Mutations in a minibinder against an N-acetyltransferase domain-containing protein

The target was an N-acetyltransferase domain-containing protein: MSVFVKGKVIHTKRLVMRKPNIEDVDQFYNILKKEAVGQWLAKSRGMSIDETKDYMSQLILHWEQYDFGVWLLFKNETGQLLGHCGLRKVNETGETEIMYLLDPEYWRNGYASEAAEASIQYATETMNLKRIIARVKVANENSKKLLRKLGFTYTQDVDHSGRLLSYFELNTSSDGL

The starting binder had 63 residues: DDDDEEDKELMKKMRKVLELFLNKPGDGISRKKFEEFLEYEKKGLAKEFQKFLEKIFDELYLR

Predicted starting complex, target first:
Amino acid sequence: MSVFVKGKVIHTKRLVMRKPNIEDVDQFYNILKKEAVGQWLAKSRGMSIDETKDYMSQLILHWEQYDFGVWLLFKNETGQLLGHCGLRKVNETGETEIMYLLDPEYWRNGYASEAAEASIQYATETMNLKRIIARVKVANENSKKLLRKLGFTYTQDVDHSGRLLSYFELNTSSDGL
Amino acid sequence: DDDDEEDKELMKKMRKVLELFLNKPGDGISRKKFEEFLEYEKKGLAKEFQKFLEKIFDELYLR
Repeated sequence: MSVFVKGKVIHTKRLVMRKPNIEDVDQFYNILKKEAVGQWLAKSRGMSIDETKDYMSQLILHWEQYDFGVWLLFKNETGQLLGHCGLRKVNETGETEIMYLLDPEYWRNGYASEAAEASIQYATETMNLKRIIARVKVANENSKKLLRKLGFTYTQDVDHSGRLLSYFELNTSSDGL
Repeated sequence: DDDDEEDKELMKKMRKVLELFLNKPGDGISRKKFEEFLEYEKKGLAKEFQKFLEKIFDELYLR
């Protein structure tokens, strides 16, 4: 099944990927509050509802500022929110990073890979990006495994305000992925 | 320190403005109009609002 893009909406085999809006905040909170998710977040805990509102607001305004961003992921058949995945500009360096986070209920079913592949295709075909990075906590072996499966190459570990992150990169030159 | 308290007060105002912005979806409050509003009200606050948004991301997300 091919990825199909219509405006800012991406359709995959099992997902509809669309821009976040403020009406999504309660569903998003139900995922981000979970401690299984929170261990990989900056504060190493699930988000509060107020933190979720702030985080979602940042994602929405990124779309308004840059005309690209992070999608919310909805299951085609049920309309259920599974998480989010997409692209973000790192202002300090001008680099574009991929990011993803799914409800634990949907882990290990290929949804993260499906969404990330669609996001990478959007980056190369719509945005003409030549390089994408990813940053993950060094202990997050499942995320590292996914990144390697997507073709990312480990580059280095970097201390980011006392948190050790592994950097990965994907070169998406005009000669292809 | 007095600078810290002024920064905290500014950040509280920025959070309130953000909440008002997002509670009026769909009526064309774009980033450009929002930045014009900030400059009209508080000269040059668009950059401080951008810093506020980056701080939110840095403090809440990392996978």

All structures and binding effects described here were predicted by computation, not measured in a laboratory.

The first design combined I29V and R31K in helix 2. The starting binder, which served as the baseline, had no reliable placement on the target, so its contacts were unknown. The variant was predicted to be about as able to bind. It too lacked a clear pose, and neither conservative mutation was kept.

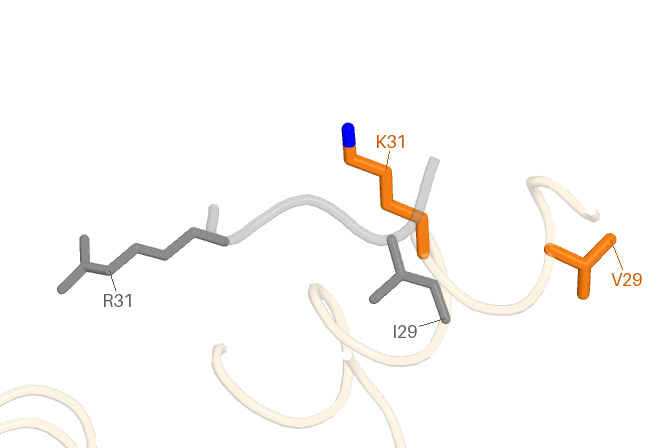
R31K and I29V are overlaid with old side chains in gray and new ones in orange, while target residues, blue in other close-ups, are too distant to appear. Here and below, any dashes link polar atoms that lie close in one sampled model; the text counts only contacts that most of the models share.

Y61L and R63Q altered the binder's C-terminal loop, whose contacts were likewise unknown. Predicted association was disfavored relative to the baseline. No dependable structure emerged to explain why.

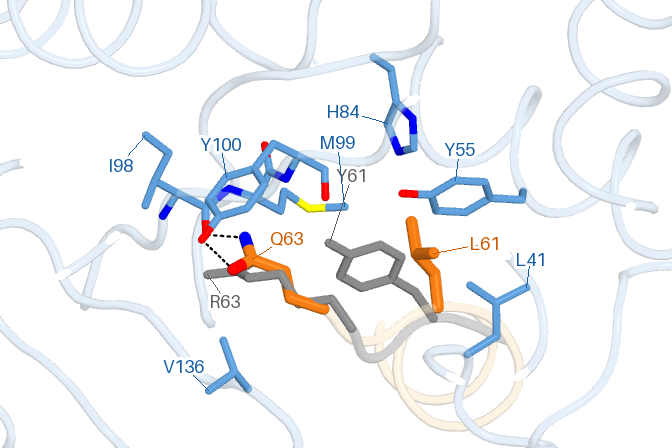
R63Q and Y61L are shown with target residues including Leu41, Tyr55 and Met99.

I29Y and L62Y put tyrosines in helix 2 and the terminal loop. Introducing them was expected to leave binding roughly intact. Binder Tyr29 grazed target Glu64, while Tyr62 hydrogen-bonded to target Arg135 and lay against it, His160 and Leu165. These contacts brought no evident advantage, and the baseline stood.

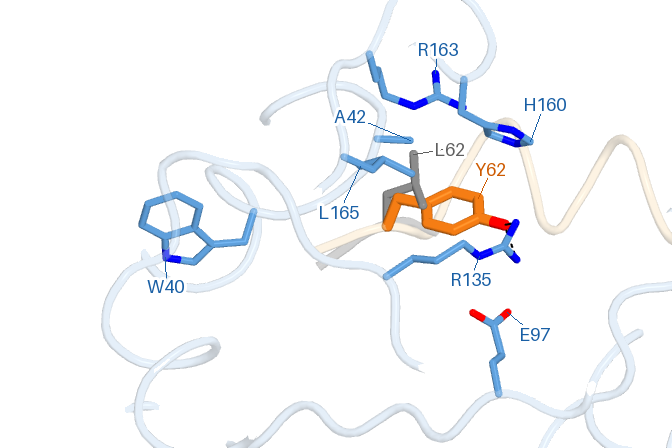
L62Y is shown with target residues including Arg135, His160 and Leu165.

E54D shortened an acidic side chain in helix 3, alongside R63Q. The pair appeared to have little effect on computed binding. The pose remained uncertain, and the design was set aside.

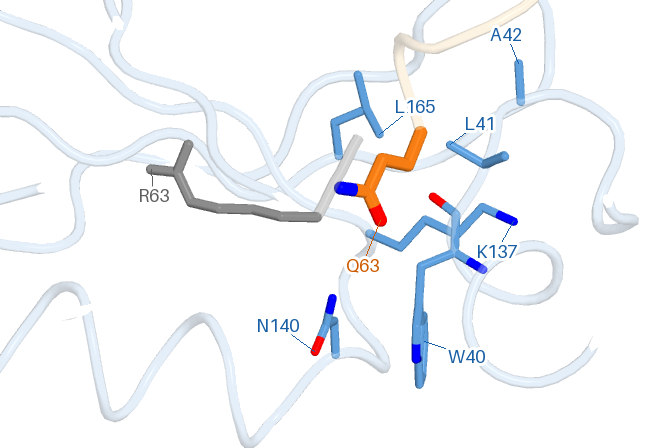
R63Q is overlaid near target residues including Trp40 and Lys137.

E54I replaced the same glutamate with a branched hydrophobic residue. The interface was predicted to bind worse. Since aspartate had been tolerated, the negative charge may have mattered, but there was no trustworthy pose to confirm this.

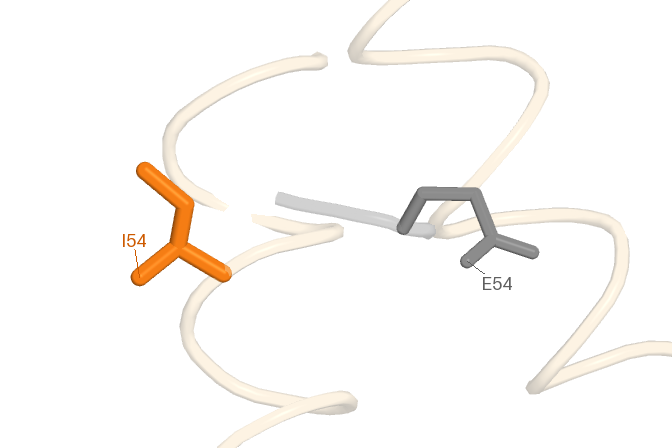
E54I is overlaid, with no target residue near enough to draw.

E59W placed a large aromatic residue in helix 3, and L62D added a charge to the terminal loop. Predicted binding worsened. With the placement still unresolved, neither mutation could be singled out.

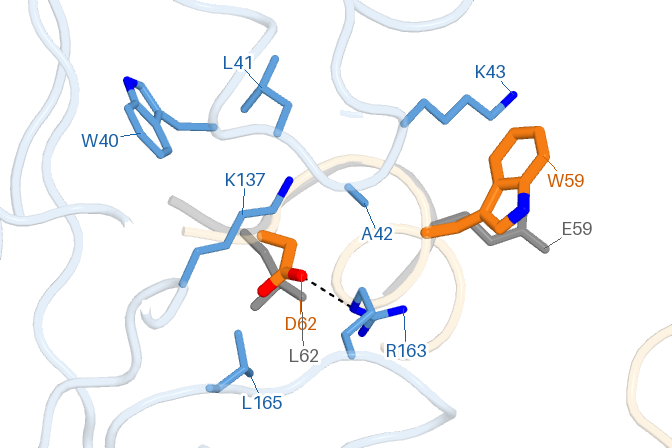
L62D and E59W are shown with target residues including Trp40, Lys43 and Arg163.

P25F replaced a helix 1 proline of unknown contacts, again with R63Q. The variant was predicted to be better able to bind and became the baseline. Binder Phe25 rested on target Ile60 and Glu64, while Gln63 met target Trp40 and shared a backbone hydrogen bond with Lys137. As earlier designs with R63Q had not improved, the added aromatic surface was a plausible cause, although P25F was never tested alone.

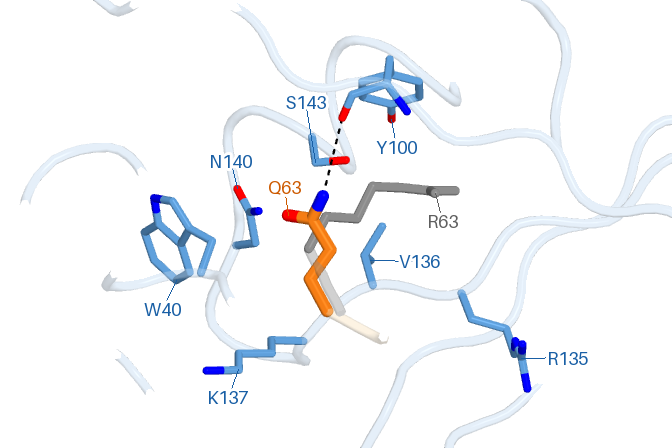
R63Q is shown with target residues including Trp40, Arg135 and Lys137.

L38E changed a helix 2 leucine that had no stable contact with the target. Modelled association was strongly favored over the baseline, and the mutation was kept. Glu38 made no lasting contact either, but the binder shifted. Its Leu10, Lys13 and Met14 reached target Gln65, Glu64 and Leu61, respectively, while its Arg15, Leu18 and Phe21 lost contacts with target Asp54, Ser57 and Leu61. The effect was presumably indirect, with the charged side chain favoring a different seating of the helices.

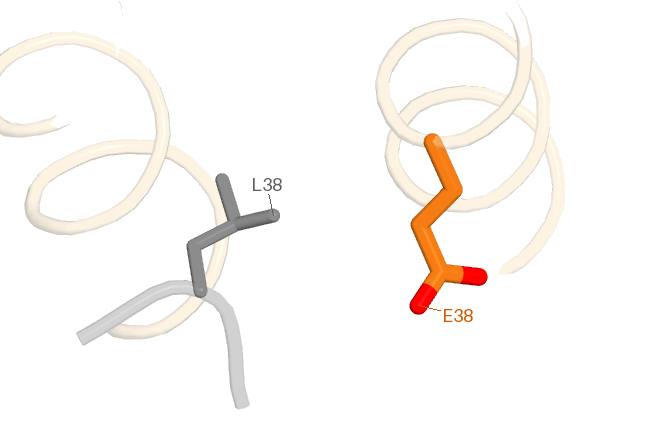
L38E is overlaid, with no target residue within drawing distance.

F57D and L60I altered helix 3. Binder Phe57 had nestled among target Tyr55, Gln58, Leu59, Arg88 and Met99, and Leu60 had touched target Lys43 and Glu51. Introducing the pair was predicted to lower binding sharply. Asp57 made only a backbone hydrogen bond to target Arg88, while Ile60 met target Leu41, Met47, Tyr55 and Met99. Exchanging a ring for a carboxylate in a largely hydrophobic site was the likelier cost.

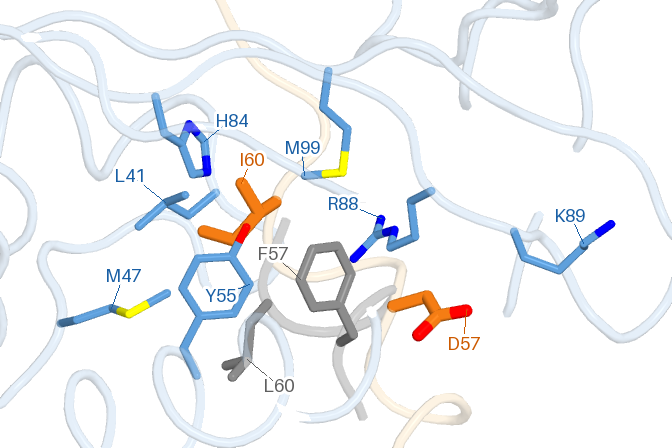
L60I and F57D are overlaid near target residues including Tyr55, Arg88 and Met99.

F25D was paired with Q50W. In the baseline, binder Phe25 now lay against target Ile22, Val25 and Lys53, and Gln50 in helix 3 hydrogen-bonded to target Gln65. The pair appeared to impair computed binding severely. Asp25 had no stable partner, Trp50 leaned on target Leu61 and Gln65, and the binder shifted, giving up helix 1 contacts gained with L38E. Losing an aromatic anchor could explain this, as could the bulk of the tryptophan.

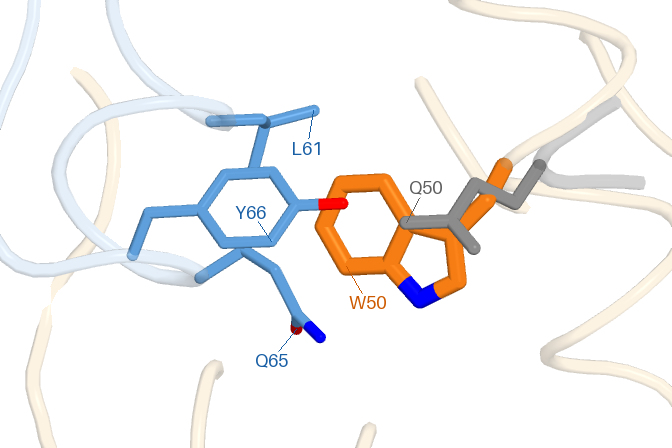
Q50W is shown with target Leu61, Gln65 and Tyr66.

S30V and K33R changed helix 2, where Ser30 had no consistent partner and Lys33 formed a salt bridge with target Asp54. The interface was predicted to bind better, and both mutations entered the baseline. Val30 touched target Lys53, Arg33 kept the bridge while also lying against Asp54, and binder Ile29 reached the same aspartate. Closer packing around the charge pair probably helped, though the two contributions were not separated.

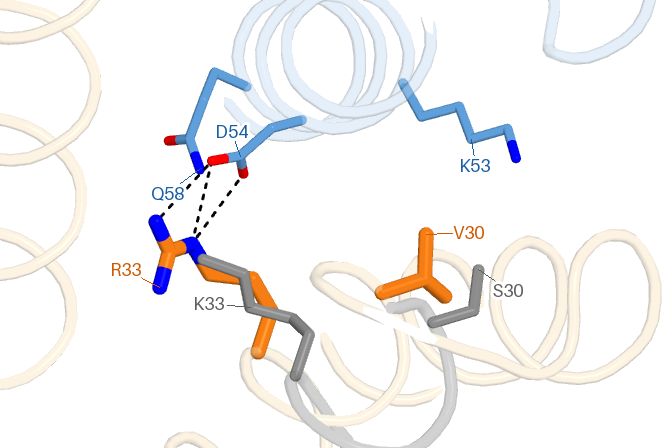
K33R and S30V are shown with target Lys53, Asp54 and Gln58.

R33G and F57N replaced the arginine paired with target Asp54 and the ring seated among target Tyr55, Leu59, Arg88 and Met99. Predicted binding worsened greatly. Gly33 fell out of contact, and Asn57 hydrogen-bonded to target Gln58 and touched Arg88. As with Asp57, polar contacts seemed a poor substitute for the ring, but glycine also removed a salt bridge and may have loosened helix 2.

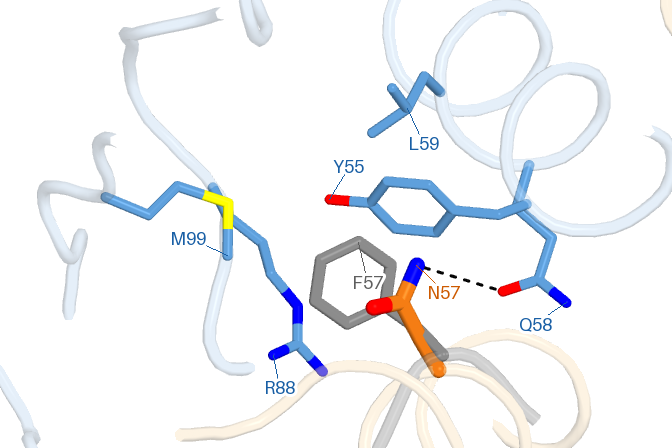
F57N is shown with target Tyr55, Gln58, Leu59, Arg88 and Met99.

M14Q replaced a helix 1 methionine that lay against target Leu61 and Gln65. The variant was expected to be about as able to bind and was not adopted. Gln14 still reached target Leu61, and binder Lys16 gained a salt bridge with target Glu64. A polar side chain of similar length apparently sufficed.

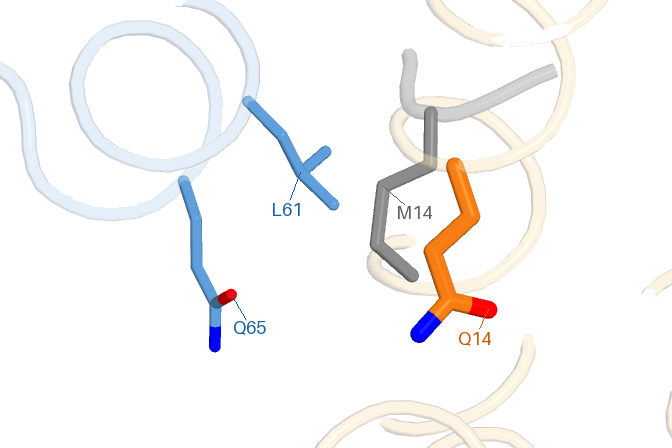
M14Q is shown with target Leu61 and Gln65.

E54K and L60M altered helix 3. Binder Glu54 had formed a salt bridge with target Arg88 and contacted Val90 and Asn91, while Leu60 had touched target Glu51, Asp54 and Tyr55. Predicted association was on par with the baseline, which was retained. Lys54 touched only target Asn91, and Met60 met target Lys43. Gains elsewhere, including a bridge from binder Lys16 to target Glu64, may have offset the losses.

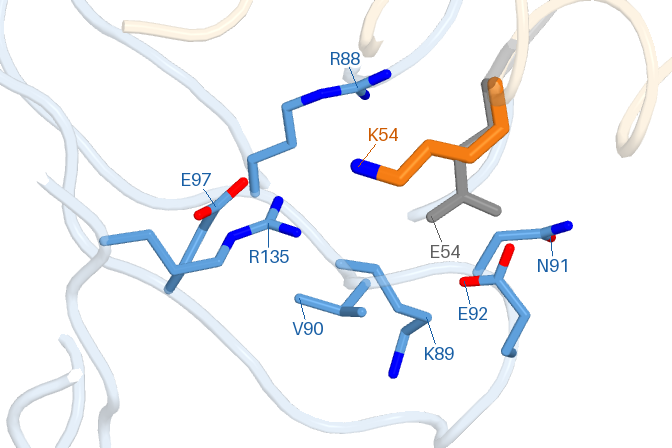
E54K is shown with target residues including Arg88, Val90 and Asn91.

L18W and V30W enlarged residues in helices 1 and 2 that had touched target Leu61 and Lys53, respectively. Introducing them was predicted to lower binding steeply. Trp18 merely brushed target Ser57 and Gln58, while Trp30 spread over target Lys53, Asp54 and Ser57. Binder Ile29 and Arg33 lost their packing against that aspartate, suggesting that one or both rings crowded the interface.

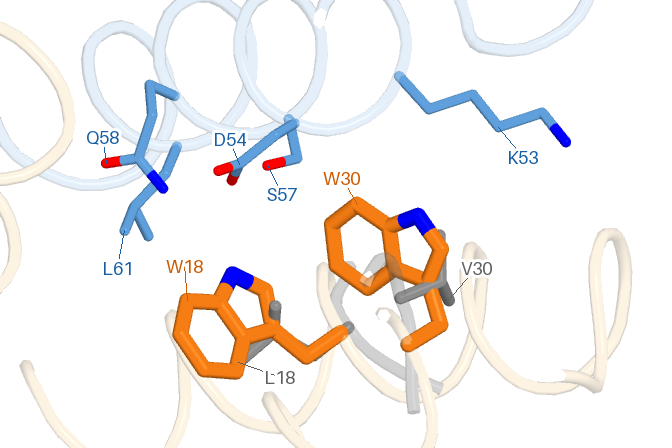
V30W and L18W are shown with target Lys53, Asp54, Ser57, Gln58 and Leu61.

R33K was combined with Y61L. Binder Arg33 had engaged target Asp54, while Tyr61 in the terminal loop had lain against target Leu41, Tyr55 and Met99 and hydrogen-bonded to the target backbone at Ala42 and Tyr100. The pair appeared to impair modelled binding greatly. Lys33 kept the salt bridge and added a hydrogen bond to target Ser57, but Leu61 retained only target Met99. Loss of the tyrosine was probably the larger cost, consistent with the earlier Y61L design, although neither isolated it.

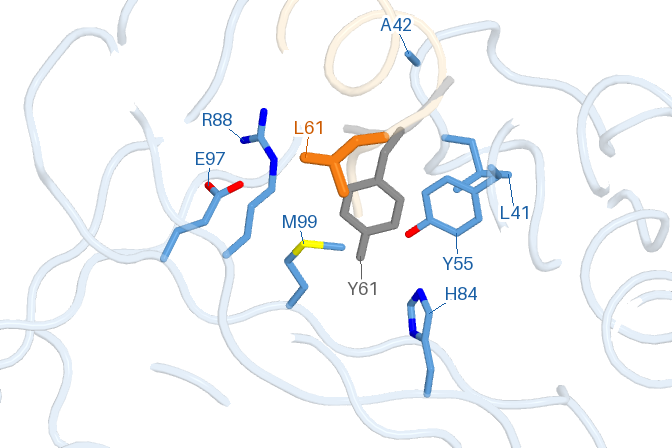
Y61L is shown with target residues including Leu41, Ala42, Tyr55 and Met99.

The best design overall carried P25F, S30V, K33R, L38E and R63Q. It had a confidently modelled interface and was predicted to bind far better than the starting binder.

Its sequence was: DDDDEEDKELMKKMRKVLELFLNKFGDGIVRKRFEEFEEYEKKGLAKEFQKFLEKIFDELYLQ

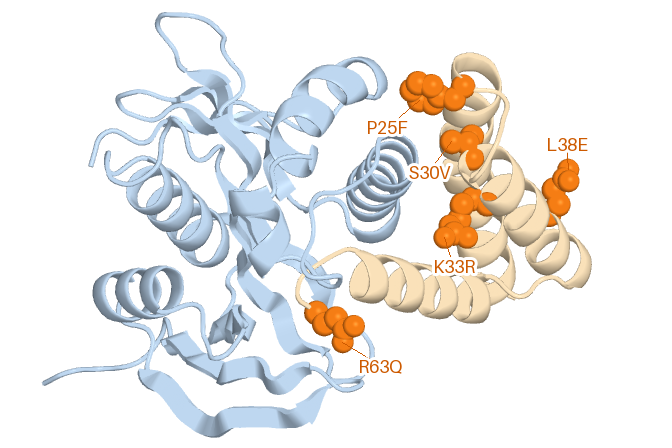
The whole complex is shown with the target in pale blue, the binder in pale orange and side chains that differ from the start as orange spheres.

Against this target, the predictions favored three aromatic anchors on the binder: Phe25 beside target Ile22 and Val25, Phe57 among target Tyr55, Leu59, Arg88 and Met99, and Tyr61 against target Leu41, Tyr55 and Met99, with hydrogen bonds to the nearby backbone. Hydrophobic residues of helix 1, including Val17, Leu18 and Phe21, covered the target helix around Ile60 and Leu61. In helix 2, the preferred combination was a compact valine at position 30 against target Lys53 and an arginine at 33 paired with target Asp54. Glutamate was strongly favored over leucine at binder position 38, despite making no stable contact.

Binder position 14 accepted glutamine, and position 54 accepted lysine alongside L60M, although isoleucine at 54 was disfavored in the starting binder. The predictions argued against small polar residues at 25 and 57, leucine at 61, glycine at 33, and tryptophans at 18 and 30. Most of these preferences came from paired mutations, so they were firmer for the combinations than for any single position.